Target, the DNA repair protein RecO from Katanobacteria (possibly a single domain): MSRKYSTECIVLKSSIRRDYDKVCVFFSPHYGKFSAWVRGVRRVNSRKQGSLDTLNRIQAVFSELPNGVKTLAEVSVIDPYSSLKTTMPGISKALYIIELVHRFFYDEAHDYESASEAYLLLTKSLASLNKFYSKYPEGVYTFVPVRIMNMFEVRLMKTLGYEMSLNSYLLNKLAITSEEMDYLNSLKLGSAKSALRTLRKVYSSADTVIKKYIADIAAEKIYSKTLF

Starting design, a 79-residue minibinder: NKKSQKLRRKFYKLFQKYWQSKSGNSSAKSLKKLKKQFEKLLKEAEKAAKKGDPRLKAIIKSVKLIIKQLKKRIKKKEQ

The predicted pose of the binder on its target:
């Protein structure tokens, strides 16, 4: 009656439930967002300790009981994204994008195409950020991390079906210069090369508007949930 | 280095608590507890960083800023 399955996933969140147990939230390209119990993780010498840190990309085996309760059976770490976890700018960016995924994906939803696309965006963005902070652990002045974040944000909204709404929002809220439009278009295409000559003001203006749009949509989504 | 790796992991876990405190209504008591945990980490990291590990230097800089921000938030909540 119980079912086992294996998937890679990202650890989005973990919560302590009992002295030795956790409930963690995972995001899988094949199964979307779901929660599972993790038994005995806080016992002395537990092998699961540390493998389930938030942000980790893992390969995991889950058991699902007939009543739908899921438990973690096996785990190994694919990538802990260690360079992201050593600086405030790196950690803040990583926590922001896994928080977006957590907010915009409904638990147990079966929209696996959106989950697969979002998982690819998430792991690609985390890998790019981790590579940047591996090369520059104390940081350098560039807008490369901001562009990576804005590409993730814009492409996530497209995956979730908000592309036309986002485009409308940008046209209505900004006096968009040709430079701002060029930058926003480059985010849709995913070209890393064009960002090097973009002015600081363009990055700041675009980033502010993108974040405002996402915050407004996130608030609207939460409000709709609570009305129904 | 095992010591440096342990300190980096401690920092990440504390930072997650700090991050969550920014979105919630954390009490002055809980913020004081969090500040004390960062102060302990700072002492450990400064002792370990005498060998010049740049990742520990980045952590030390970040922890000092976080402690300063926590002091401001505690003062505001007690007013």

The site combined helical target residues, including M88, I91, S92, L95, Y96 and E99, with loops around D53–T54 and K85–T87. The binder met it with helices 1 and 3. All structures and binding outcomes here came from computational models and were not measured.

## Variant 1: position 23

The change was S23→K in binder helix 1, where serine had no steady target contact. Predicted binding rose. K23 formed a salt bridge with target E99, and binder F11 and W19 gained packing on target T87 and E99, respectively. The long, positive side chain probably reached a charge that serine could not. This became the current lead.

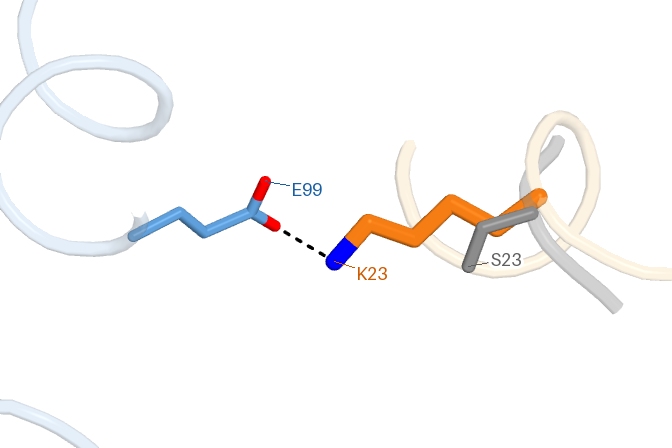
S23→K beside target E99, with the old side chain gray, the new one orange and target residues blue. Here and below, any dashes link polar atoms that lie close in one sampled model; the text follows the consensus of the predictions, so the two can differ.

## Variant 2: position 59

I59→T replaced a helix 3 isoleucine that lay against target T86. According to the model, binding increased greatly. T59 hydrogen-bonded to the T86 backbone, and binder S62 gained contact with target T87. A hydroxyl likely suited the loop's exposed backbone better than hydrocarbon did. The change was carried forward.

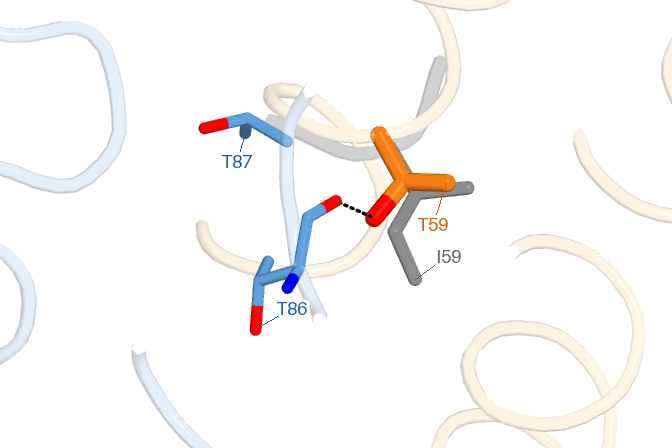
I59→T with target T86 and T87.

## Variant 3: position 73

R73→M altered a helix 3 residue with no lasting target contact. Afterward, computed binding was essentially unaltered. Methionine also stayed clear of the target, which probably explained the indifference despite minor contact shifts elsewhere. The current lead stood.

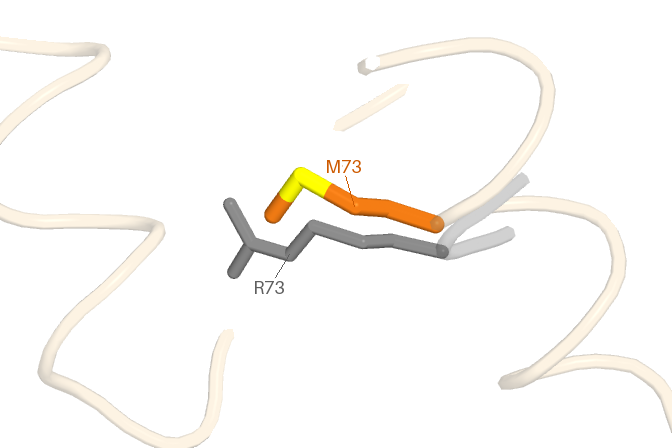
R73→M, with no target residue near enough to draw.

## Variant 4: positions 2, 8, 66 and 69

The changes were K2→R/R8→Q/I66→V/Q69→I. Binder R8 had rested on target T86 and I66 on target M88, while K2 and Q69 had no steady contacts. Predicted affinity increased over the current lead. R2 stayed free, Q8 kept T86, V66 only grazed M88, and I69 now packed against it. Nonpolar contact from I69 may have helped, but no change was isolated. All four entered the current lead.

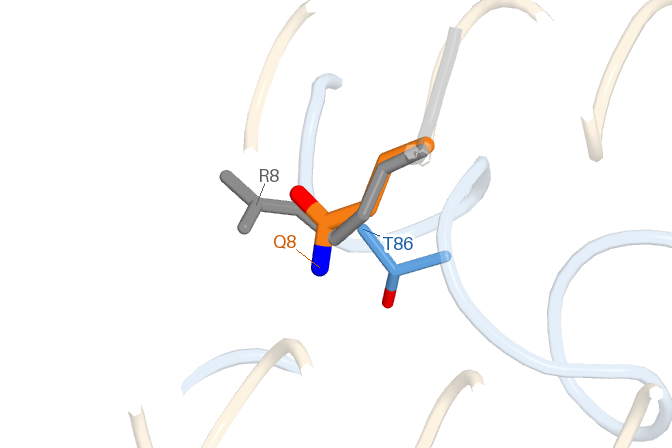
R8→Q with target T86.

## Variant 5: positions 16, 19, 58 and 59

This variant carried Q16→Y/W19→K/A58→N/T59→H. Binder Q16 had hydrogen-bonded to target T54 and touched L95, while W19 had covered target S92, L95 and Y96 and hydrogen-bonded to E99. Binder A58 had brushed target T87, P137 and E138, and T59 had bonded to the T86 backbone.

Modelled binding dropped sharply. The model could not place the binder reliably, so new contacts could not be read. Removing both the broad tryptophan ring and the threonine hydroxyl was a plausible cause, though blame could not be apportioned. The variant was dropped.

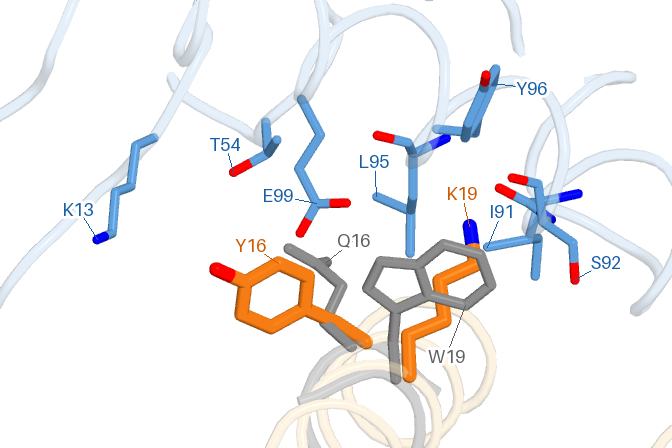
W19→K/Q16→Y laid onto the earlier design's pose, with target K13, T54, I91, S92, L95, Y96 and E99.

## Variant 6: positions 12, 21, 43 and 50

Next came Y12→F/S21→A/K43→A/K50→R. Of these, only Y12, in helix 1, had engaged the target, packing on T54, K85 and I91 and hydrogen-bonding to the T54 backbone. The model showed binding about unaffected. F12 kept the packing without the hydrogen bond, suggesting that the ring mattered more, and the other positions stayed out of contact. None was retained.

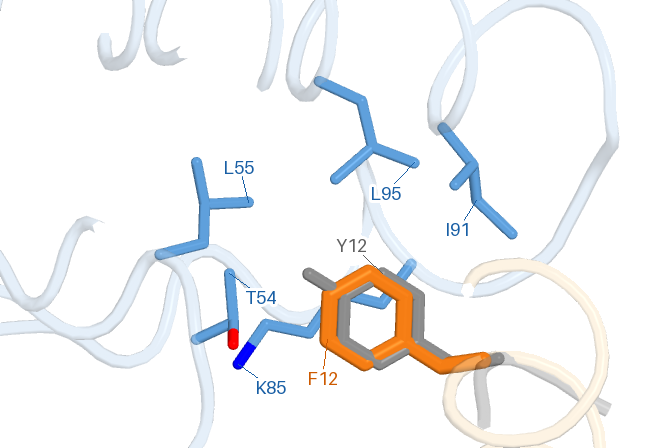
Y12→F with target T54, L55, K85, I91 and L95.

## Variant 7: position 12

Y12→F alone removed the hydroxyl that had bonded to the target T54 backbone. Following this change, predicted binding was about the same. The ring still lay on target T54, K85 and I91, so the hydrogen bond apparently added little net benefit. The current lead kept tyrosine.

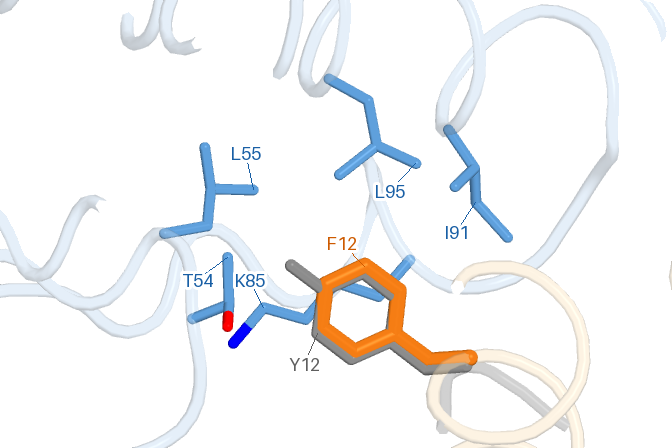
Y12→F on its own, with target T54, L55, K85, I91 and L95.

## Variant 8: positions 1, 12, 49 and 65

In N1→S/Y12→F/A49→Y/L65→Q, the Y12 change was joined by one at L65, which had packed on target M88, and two at positions without steady contacts. Computed affinity was maintained. F12 packed as before, S1 and Y49 stayed free, and Q65 only skimmed M88. Other binder residues around M88 may have made L65 dispensable. The current lead was unchanged.

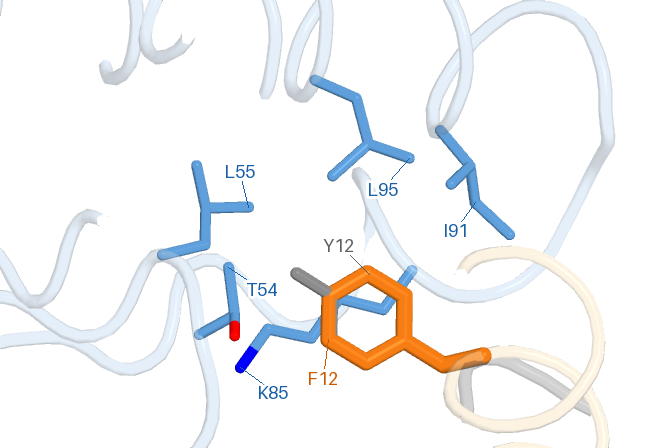
Y12→F amid target T54, L55, K85, I91 and L95.

## Variant 9: position 11

F11→I replaced a helix 1 ring that had sat against target T86, T87 and I91. Binding fell, per the model. I11 made no steady contact, and binder Q8, Y12 and F15 lost packing on target T86, T54 and L95, respectively, although binder Y18 gained M88. The shorter, branched side chain probably could not span the gap. F11 stayed.

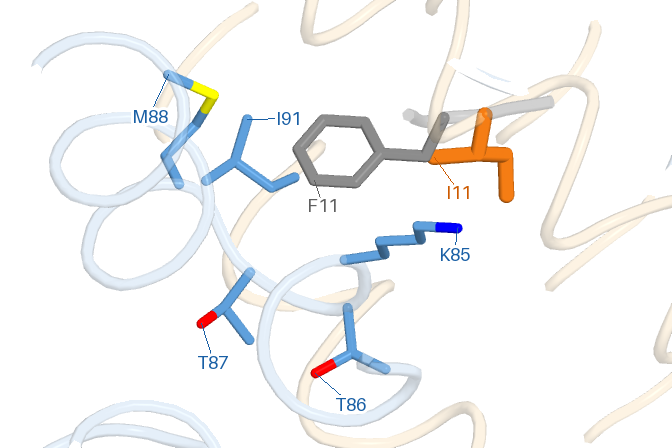
F11→I with target K85, T86, T87, M88 and I91.

## Variant 10: position 9

R9→E reversed the charge of a helix 1 residue that had formed a salt bridge with target D53. The model indicated no clear effect on binding. E9 had no steady partner, and binder Y12 lost its packing on target T54. The bridge may have contributed little, as is common for solvent-exposed ion pairs. The change was not kept.

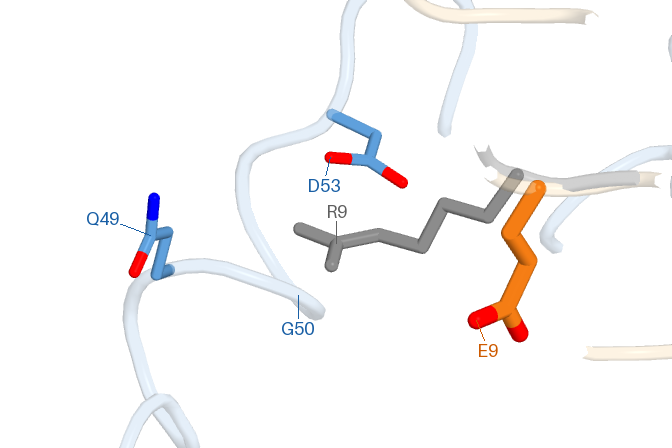
R9→E with target Q49, G50 and D53.

## Variant 11: position 12

Y12→H exchanged the ring that had contacted target T54, K85 and I91. Predicted binding was reduced. H12 kept the backbone hydrogen bond and K85 but lost packing on T54 and I91, while binder F15 gained target S92. Since phenylalanine had been tolerated, the smaller, more polar ring probably fell short in nonpolar contact, especially with I91. Y12 remained.

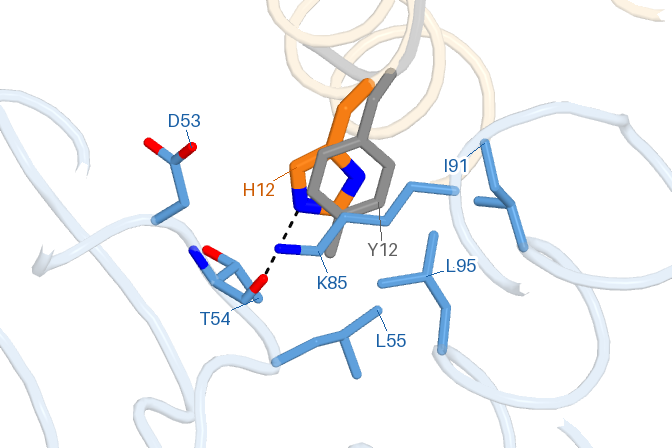
Y12→H with target D53, T54, L55, K85, I91 and L95.

## Variant 12: position 13

K13→T shortened a helix 1 residue that had only grazed target D53. Modelled affinity stayed level with the current lead. T13 made no steady contact, and binder Y12 again lost its T54 packing. The lysine had evidently contributed little. The change was set aside.

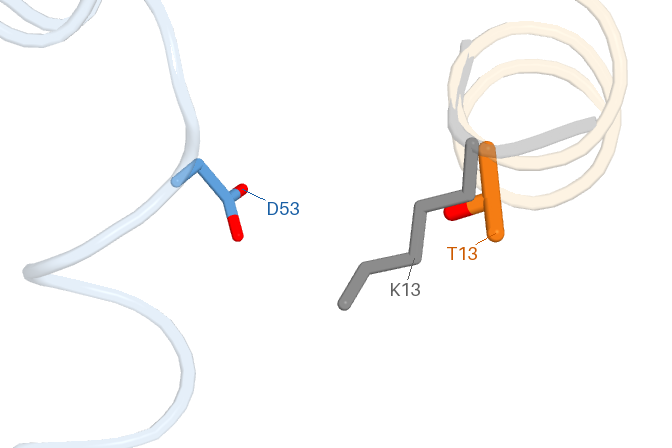
K13→T near target D53.

## Variant 13: positions 8, 11, 18 and 20

Q8→E/F11→I/Y18→F/Q20→L all lay in helix 1. Q8 had packed on target T86, and F11 on T86, T87 and I91, while Y18 and Q20 had brushed target M88 and E99, respectively.

Predicted binding dropped steeply. E8 scarcely reached T86, and I11 and L20 had no steady contact, though F18 packed on M88 and binder R9 on D53. Binder F15 lost target L95, W19 its hydrogen bond to E99, and L65 its M88 packing. F11→I had been unfavorable alone, and the larger loss suggested that the other changes compounded it. None was carried forward.

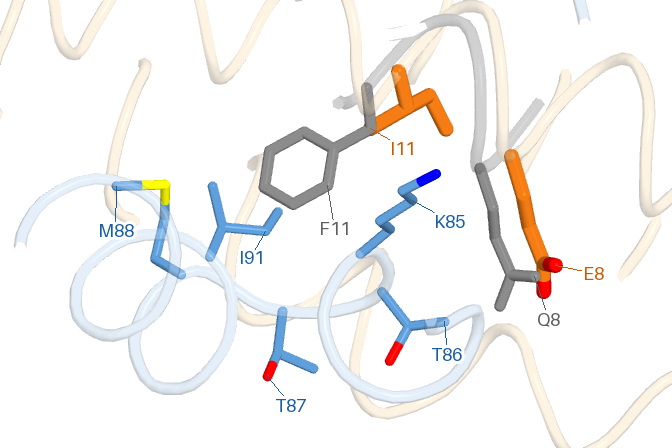
F11→I/Q8→E with target K85, T86, T87, M88 and I91.

## Variant 14: position 62

S62→N enlarged a helix 3 serine that had nestled against target T87 and M88 and hydrogen-bonded to the M88 backbone. According to the model, binding decreased greatly. N62 still touched M88, now joined by binder V66, but bonded to the T86 backbone instead. Binder T59 lost its own bond there, and F11 lost target T87. The bulkier amide probably disrupted a close fit along the loop. S62 was retained.

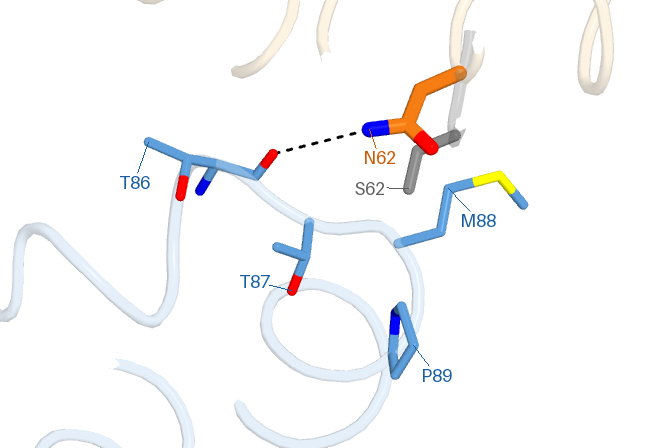
S62→N with target T86, T87, M88 and P89.

## Variant 15: position 16

Q16→M replaced the helix 1 glutamine that had hydrogen-bonded to target T54 and touched L95. Computed binding was little altered. M16 packed on both, binder Y12 traded its T54 packing for D53, and W19 lost target Y96. Packing by a similarly long side chain may have offset the lost bond. The current lead stood.

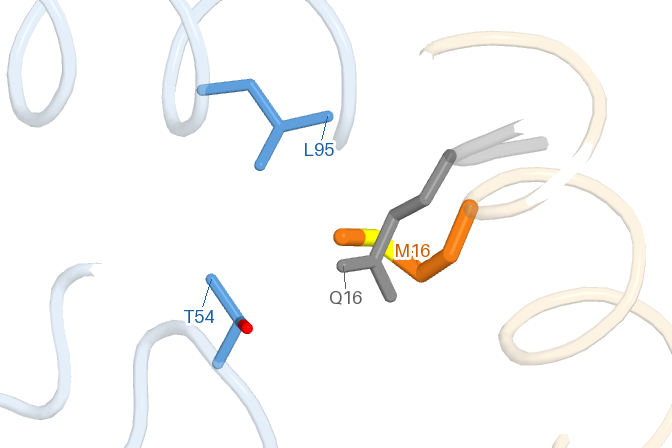
Q16→M with target T54 and L95.

## The resulting design

The best design overall was variant 4, carrying K2→R/R8→Q/S23→K/I59→T/I66→V/Q69→I. Its interface was confidently modelled, and its predicted binding far exceeded that of the start.

Final sequence: NRKSQKLQRKFYKLFQKYWQSKKGNSSAKSLKKLKKQFEKLLKEAEKAAKKGDPRLKATIKSVKLVIKILKKRIKKKEQ

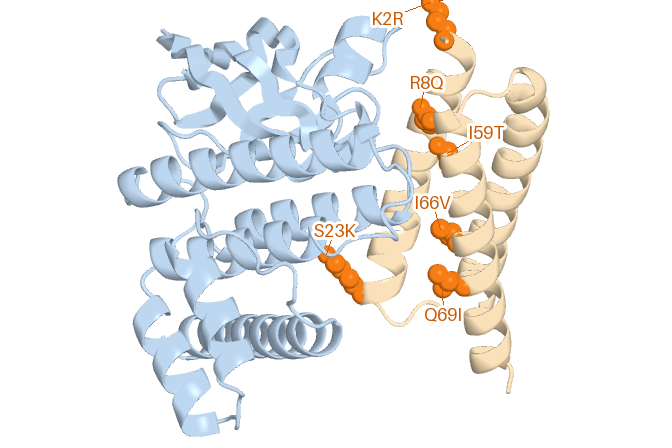
The final complex, with the target pale blue, the binder pale orange and side chains differing from the start as orange spheres.

## What the predictions favored

On binder helix 1, the predictions favored large aromatic rings against the surface around target I91: phenylalanine at 11, and tyrosine or phenylalanine at 12. Binder F15 and W19 extended this packing to target L95, though neither was varied alone. Lysine at 23 suited target E99, whereas the bridge from binder R9 to target D53 appeared optional. Position 16 accepted glutamine or methionine.

On helix 3, they favored small hydroxyl side chains, with T59 and S62 bonding to the backbone of target T86 and M88, respectively. Binder L65 and I69 covered M88 and K61 paired with target E138, but their individual value was not established.

The substitutions to avoid, by prediction, were isoleucine at 11, histidine at 12, a return to isoleucine at 59, asparagine at 62, and the combined replacement of Q16, W19, A58 and T59 tried here.